The target is molybdopterin synthase sulfur carrier subunit, from Planctomycetota.

Target sequence: MGRVADEGIMLQVKLFAQARQLAGSTQIELPWSDGQNVSRLKTELGQRCPALVPLIPSLLVAINNVYAANEAEIRCSDEVACFPPVSGG

Starting minibinder sequence: SRRAEVRRAFERFFRENRDSFRRLLRRNAGREGLGKFYFTVILRFKLEHRGEFDDDDITFLIAFFSENFAEFKALLLAD

Structure prediction before any mutation:
């Protein structure tokens, strides 16, 4: 069970390809709190799933199927997906 | 096969959106921007085919597009 700092809300984070393989799961639940953003999400992913740590600096994050930079805010109702970086590119 | 269906759908989708993707590629031509281009193409495919292909299909597509990325880029620039 993840701990939410403010409101007890859990964010579902979908994992694809290498991220899914390293995590051993198709998705991970992470706590959500007001002011959550992609940068914090990546930190919490690494804490929840240490196997993902080497991938995290290059991990691509989408919010509602749109590319999201590290500063992008995440609302409690958002769909979040993580893709591995482009191979060789 | 299922993988062949995903490949054909993506190839059609890519061709149908060639002009849009050419503009997107040019805006993201730098090393850091190619990741954004690649990701945006996959996300648009995923959204357009919502309900038709599942997350396992998208995982396969990620590998396919990545392995053939140079070829897909060339299709945008050759024309």
């Amino acid at each position: 069970m993840g701990r939410v700092a403010d409101e007890g809300i859990m964010l579902q984070v979908k994992l694809f390809a290498q991220a899914r393989q390293l995590a051993g799961s198709t998705q991970i639940e992470l706590p959500w709190s007001d002011g959550q953003n992609v940068s914090r999400l990546k930190t919490e992913l690494g804490q929840r799933c240490p196997a993902l740590v080497p991938l995290i600096p290059s991990l691509l994050v989408a919010i509602n199927n749109v590319y999201a930079a590290n500063e992008a805010e995440i609302r409690c109702s958002d769909e979040v997906a993580c893709f591995p970086p482009v191979s060789g590119g | 096969s299922r993988r062949a269906e995903v490949r054909r759908a993506f190839e059609r989708f890519f061709r149908e959106n060639r002009d849009s993707f050419r503009r997107l590629l040019r805006r993201n031509a730098g090393r850091e921007g190619l990741g954004k281009f690649y990701f945006t193409v996959i996300l648009r495919f995923k959204l357009e085919h919502r309900g038709e292909f599942d997350d396992d299909d998208i995982t396969f597509l990620i590998a396919f597009f990545s392995e053939n990325f140079a070829e897909f880029k060339a299709l945008l620039l050759a024309d």

Every structure and effect described here comes from a computed prediction of the interface, and none is measured.

Q: The binder's I42 rests on the target's F83, and its neighbor in helix 2, L43, lies against the target's A62, N65, V66 and F83. What happens with I42M and L43I?

A: The variant is disfavored by the calculation, so the starting design remains the parent. The model cannot place it reliably on the target. Both side chains stay hydrophobic, which suggests that shape matters here, though either substitution could be responsible.

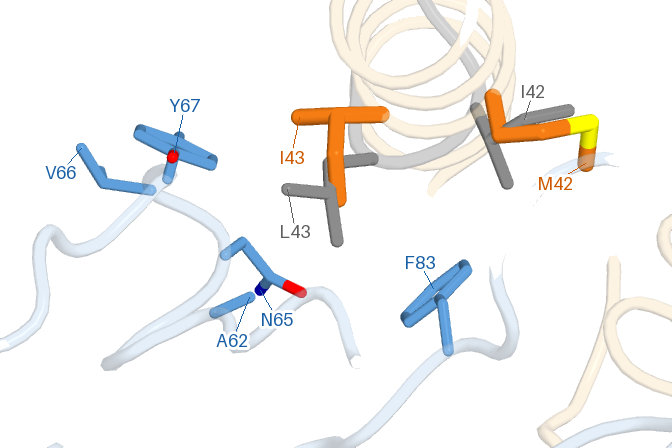
L43I and I42M near the target's A62, N65, V66 and F83, with old side chains gray, new ones orange and target residues blue. In every panel, a dashed line is a polar contact in that particular model; the description keeps to bonds found in a majority of the models.

Q: In the binder, L47 grazes the target's N65, and D56 in helix 3 forms a salt bridge with the target's R20. How do L47Q and D56E fare?

A: Predicted binding is essentially unchanged, and the parent stays. Q47 hydrogen-bonds to N65 and E56 keeps the salt bridge, but the binder's T59 loses its hydrogen bond to the backbone of target A17. Gain and loss may cancel.

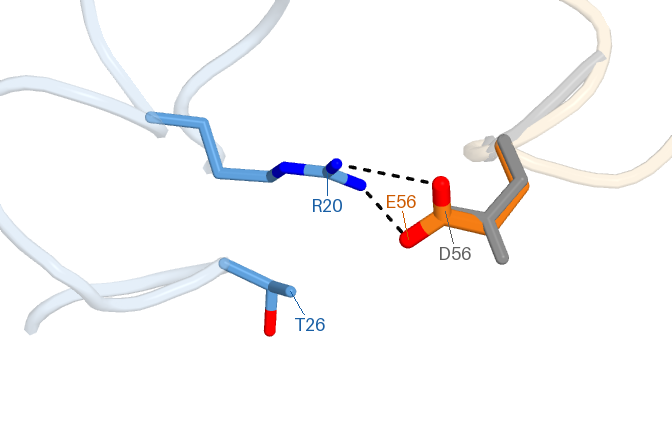
D56E beside the target's R20 and T26.

Q: The binder's F39 covers the target's L60, V61, A62, Y67 and F83, with L43 on the adjoining surface. What do F39D and L43E do?

A: This variant is a poorer predicted binder and is dropped. No dependable arrangement of the complex emerges. Burying two carboxylates against a largely nonpolar patch would strip away their water with little compensation.

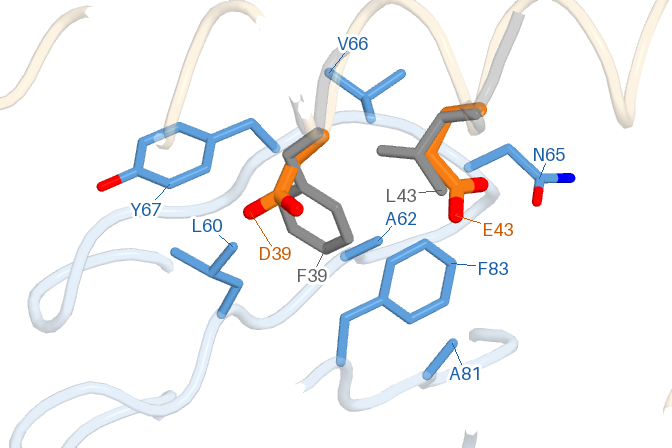
F39D and L43E, laid onto the parent's pose, near the target's L60, A62, V66, Y67 and F83.

Q: The binder's K46, in helix 2, leans on the target's F16 and hydrogen-bonds to its N65, which L43 also touches. What follows from L43G with K46R?

A: Predicted binding is reduced, and the parent is kept. The variant's position on the target is uncertain. Glycine removes the leucine's packing and tends to loosen a helix, a plausible cause, although the bulkier arginine may contribute.

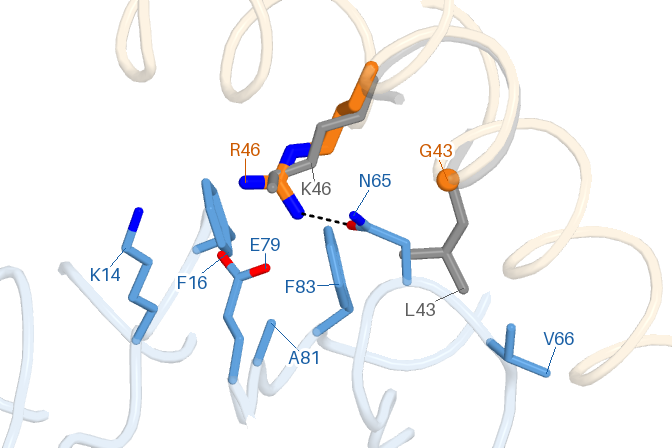
K46R and L43G near the target's F16, N65, V66 and F83.

Q: Early in helix 2, the binder's K36 lies against the target's Y67. What is the effect of K36F?

A: By the model, the variant is less likely to bind, and it is set aside. It has no well-defined docking position. Two aromatic rings might be expected to pair well, but this exposed site may suit a flexible, charged chain better.

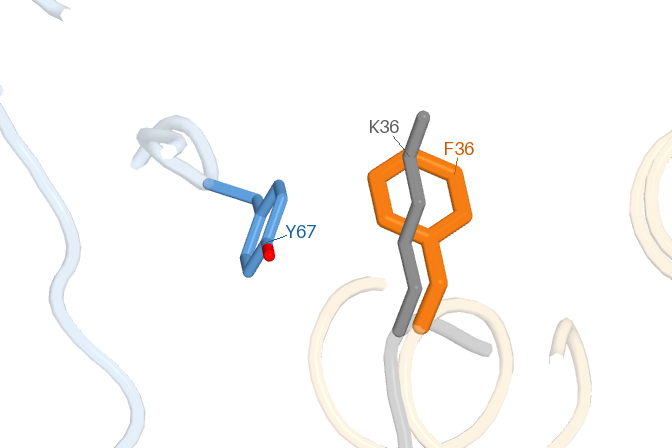
K36F beside the target's Y67.

Q: The binder's D55, in helix 3, makes a salt bridge with the target's K14 and touches its F16. What if D55Q accompanies K36V, at the contact with target Y67?

A: The calculation disfavors the pair, leaving the parent in place. The predicted complex is unreliable. Glutamine cannot supply the charge that pairs with K14, and valine lacks lysine's reach and charge, so either could hurt.

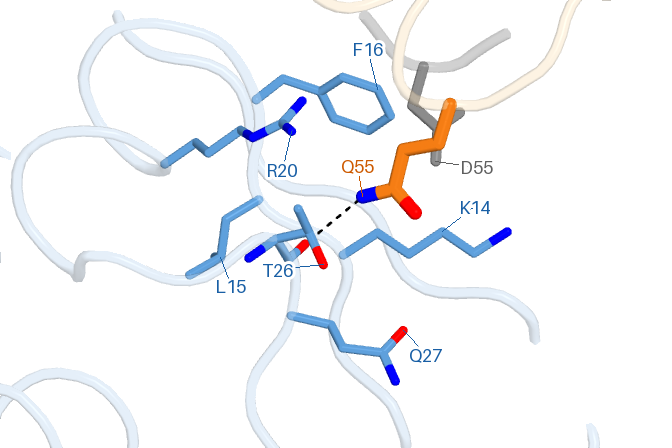
D55Q near the target's K14, F16 and R20.

Q: In helix 3, the binder's T59 touches the target's A17 and hydrogen-bonds to its backbone. How does T59D fare together with L43N, which replaces the leucine on target A62, N65, V66 and F83?

A: Predicted binding is about the same, so neither is adopted here. The binder shifts position. D59 keeps the backbone bond, touches the target's F16 and R20, and forms a salt bridge with R20. N43 only brushes N65, while the binder's I42 leaves F83 and its D55 and I58 leave F16. A gain in charge pairing may be offsetting lost packing.

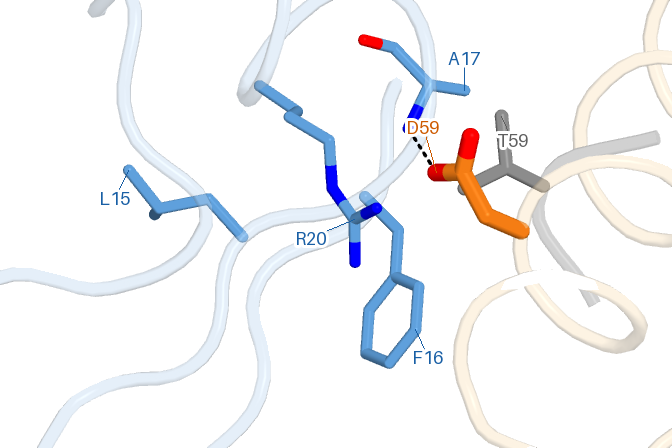
T59D near the target's F16, A17 and R20.

Q: What does T59D do alone, replacing the threonine at target A17 while the binder retains L43?

A: Predicted binding is greatly improved, and this variant becomes the parent. D59 preserves the bond to the A17 backbone, lies against R20 and forms a salt bridge with it, the likely source of the gain. The binder's K46 also gains a salt bridge with target E79, although its K36, Y38 and I42 lose packing on target Y67, L60 and F83, respectively. The previous variant differs only by L43N, so that substitution evidently cancels the benefit.

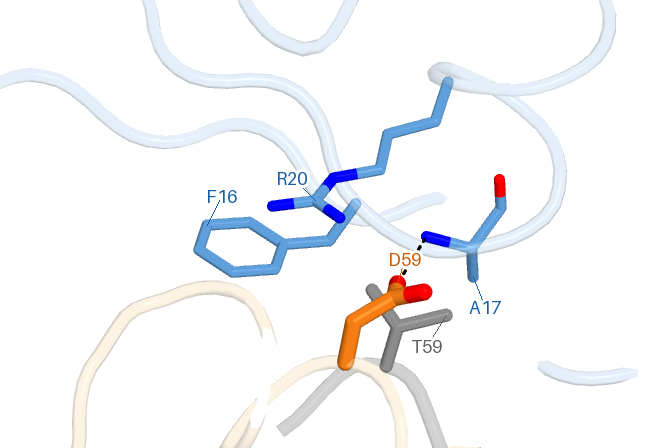
T59D with the target's F16, A17 and R20.

Q: In this parent, the binder's F39 still spans the target patch from L60 to F83, and L47 rests on target N65. What comes of F39V and L47V?

A: The result is a much better predicted binder, and both substitutions are carried forward. V39 touches L60, Y67 and F83, and V47 stays on N65. The binder's K36 and Y38 regain Y67 and L60, and its F69 reaches target V86, while K46 stops packing on N65. Smaller nonpolar side chains may let the helices settle more closely, but the credit cannot be divided between the two.

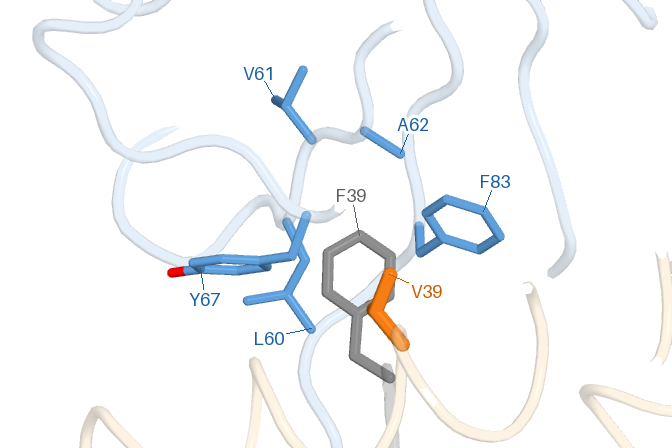
F39V near the target's L60, V61, A62, Y67 and F83.

Q: The binder's I42 now only skims target F83, while D55 touches target K14 and F16 and pairs its charge with K14. What about I42K and D55L?

A: The calculation strongly disfavors them, and the parent stands. The model finds no convincing placement. Leucine forfeits the salt bridge, and lysine puts a charge beside a nonpolar patch. Both variants that remove D55 fare poorly, but each carries a second substitution.

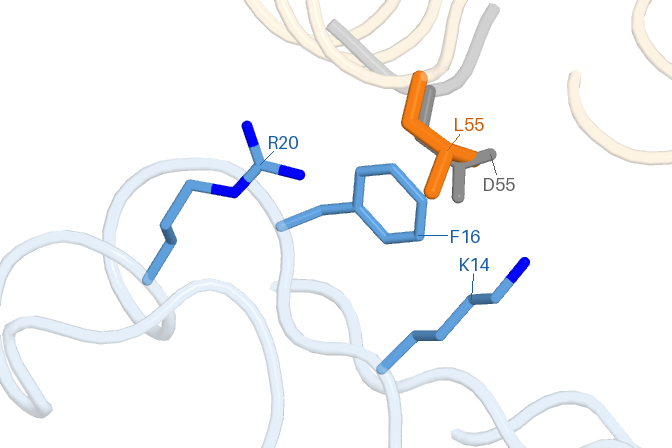
D55L, laid onto the parent's pose, near the target's K14, F16 and R20.

Q: G30 sits in a binder loop and has no consistent contact with the target. What does G30S do?

A: It leaves predicted binding much as it was and is not retained. Serine also stays clear of the target, and the loop appears to tolerate it.

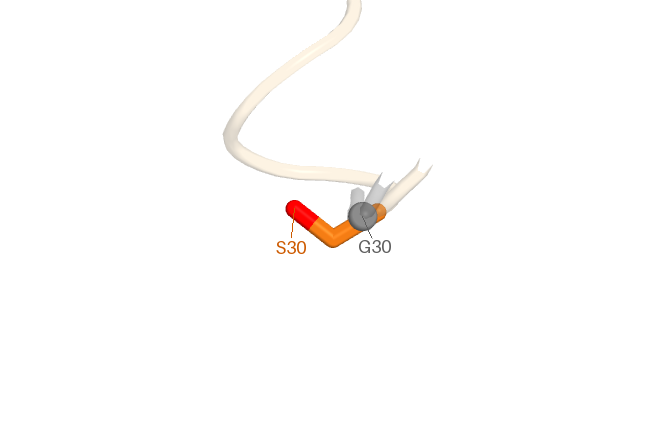
G30S, with no target residue close enough to draw.

Q: In helix 3, the binder's I62 sits on the target's F16 and F83, while A70 makes no lasting contact. How do I62V and A70N fare?

A: The variant is more likely to bind, by the model, and takes over as parent. V62 touches A17 as well as both rings, and N70 lightly meets the target's G88 and G89. The binder's S66 gains hydrogen bonds to target S87, involving both backbone and side chain. The smaller valine may let helix 3 approach the target's tail, though asparagine could also help.

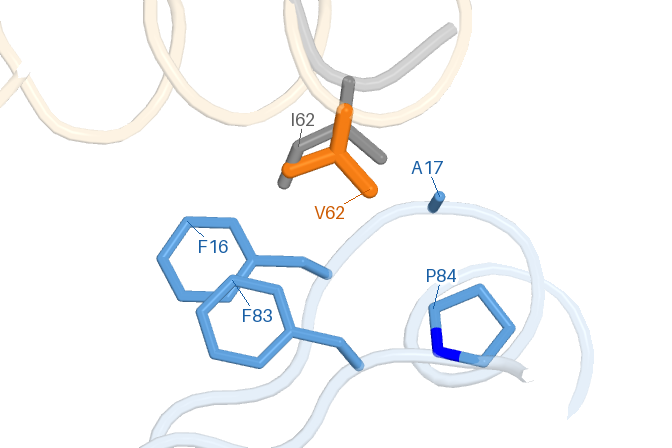
I62V with the target's F16, A17, F83 and P84.

Q: The binder's G35, in helix 2, has only glancing contact with the target's L60 and Y67. What is the effect of G35E?

A: The calculation shows no real preference, so glycine stays. E35 rests on L60, while the binder's F69 loses contact with target G88. There seems to be room for a side chain, without a net benefit.

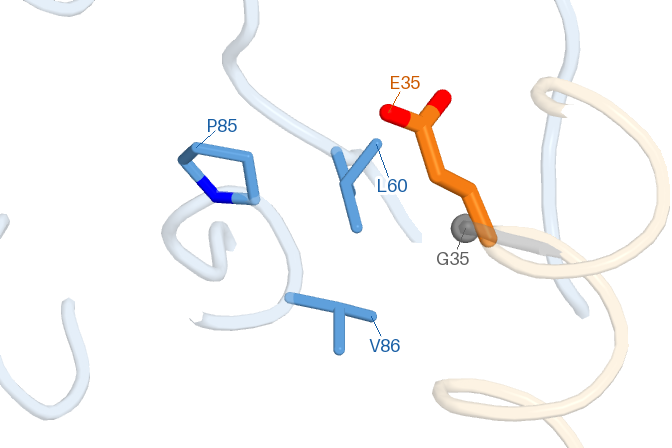
G35E near the target's L60, P85 and V86.

Q: The binder's V62 nestles among the target's F16, A17 and F83. What happens with V62M?

A: Predicted binding is sharply reduced, and valine is kept. M62 touches both rings but not A17. The binder's S66 loses its backbone-mediated bonds with target S87, and its Y38 leaves target L60. The longer chain probably props the binder away, consistent with a tight space that suits a compact residue.

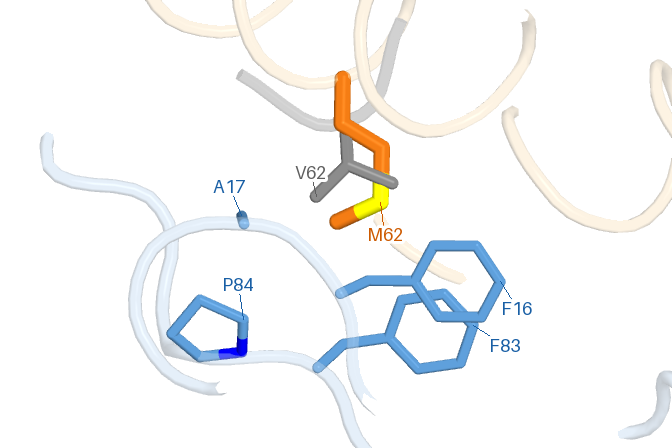
V62M with the target's F16, A17, F83 and P84.

Q: Neither R27 in the binder's helix 1 nor D79 at its C-terminus steadily touches the target. What do R27A and D79Q bring?

A: Predicted binding holds level, and the parent continues. The new residues also make no regular contact, so these charges appear to matter little to the interface.

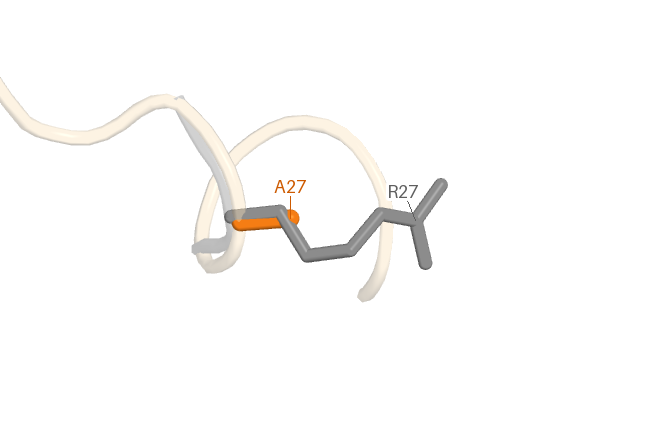
R27A, with no target residue near enough to show.

Q: In helix 3, the binder's E67 just reaches the target's S87. How does the charge reversal E67R fare?

A: The variant is about as likely to bind, by the model, and is not taken up. R67 has no persistent target contact, and the binder's S66 loses one hydrogen bond to S87. The position seems too peripheral for its charge to count.

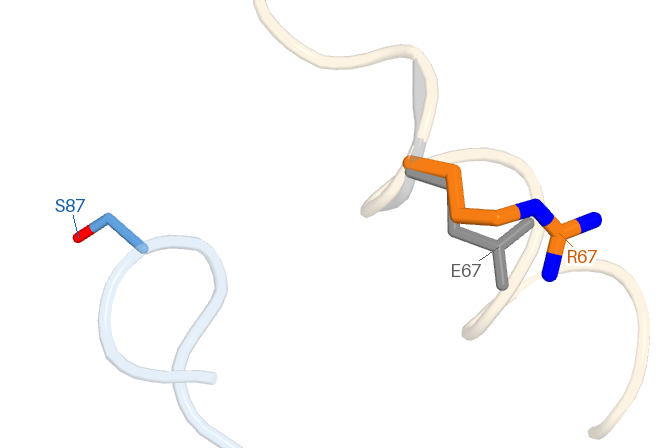
E67R beside the target's S87.

Q: The binder's G35 lies at the edge of target L60 and Y67, and D56 pairs with target R20. What follows from G35V and D56W?

A: This is a far poorer predicted binder, and the parent is retained. V35 touches L60, and W56 lies on the target's R20 and T26 without a salt bridge. The binder's V62 loses target F16. Since glutamate is tolerated at both positions, the missing charge at 56 is a reasonable suspect, but a branched valine at 35 could also disturb the fit.

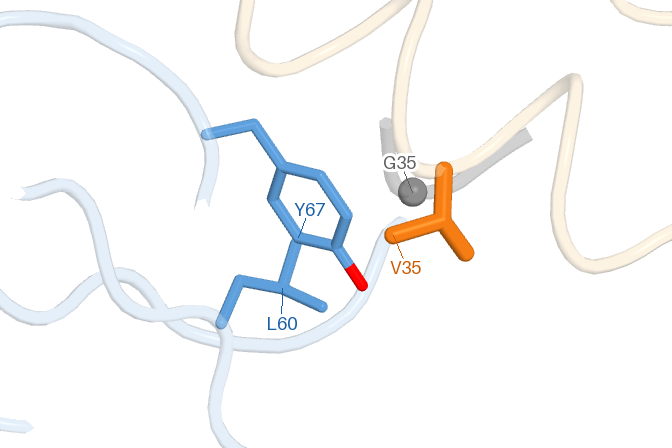
G35V near the target's L60 and Y67.

The best design overall carries F39V, L47V, T59D, I62V and A70N. It is a far better predicted binder than the starting design, and its interface is modelled with confidence.

Final sequence: SRRAEVRRAFERFFRENRDSFRRLLRRNAGREGLGKFYVTVILRFKVEHRGEFDDDDIDFLVAFFSENFNEFKALLLAD

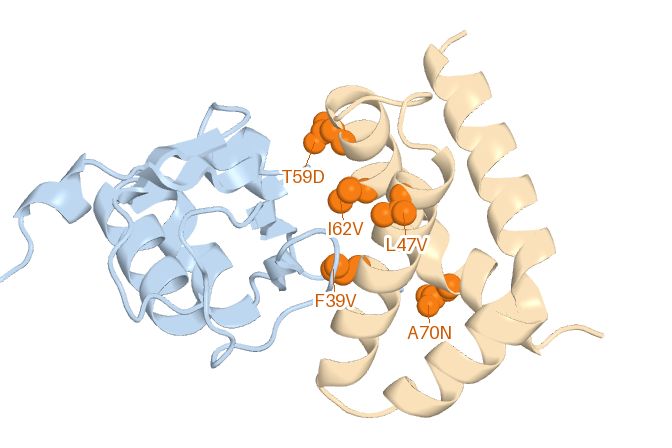
The final complex, with the target pale blue, the binder pale orange and side chains that differ from the start as orange spheres.

The predictions favor a binder that covers this target's nonpolar surface with modestly sized side chains. On helix 2, that means valine at 39 against target L60, Y67 and F83, leucine at 43 against A62, N65 and V66, and valine at 47 on N65. Binder K36, Y38 and K46 border these, meeting target Y67, L60 and V86, and N65, respectively. On helix 3, I58 rests on target F16, and a compact valine at 62 fits among F16, A17 and F83.

The calculation also favors acidic residues facing the target's positive charges: D55 at K14, and D56 and D59 at R20. D59, which also bonds to the A17 backbone, is the one substitution shown to improve predicted binding on its own. At the target's tail, the binder's S66 hydrogen-bonds to S87 and its F69 covers V86 and G88.

The model argues against methionine at binder position 62, phenylalanine at 36 and asparagine at 43. Less certainly, because the evidence comes from paired substitutions, it disfavors other replacements for L43, charges at 39 or 42, and loss of the acids at 55 and 56. The substitutions tried at 27, 30, 67 and 79 make little predicted difference.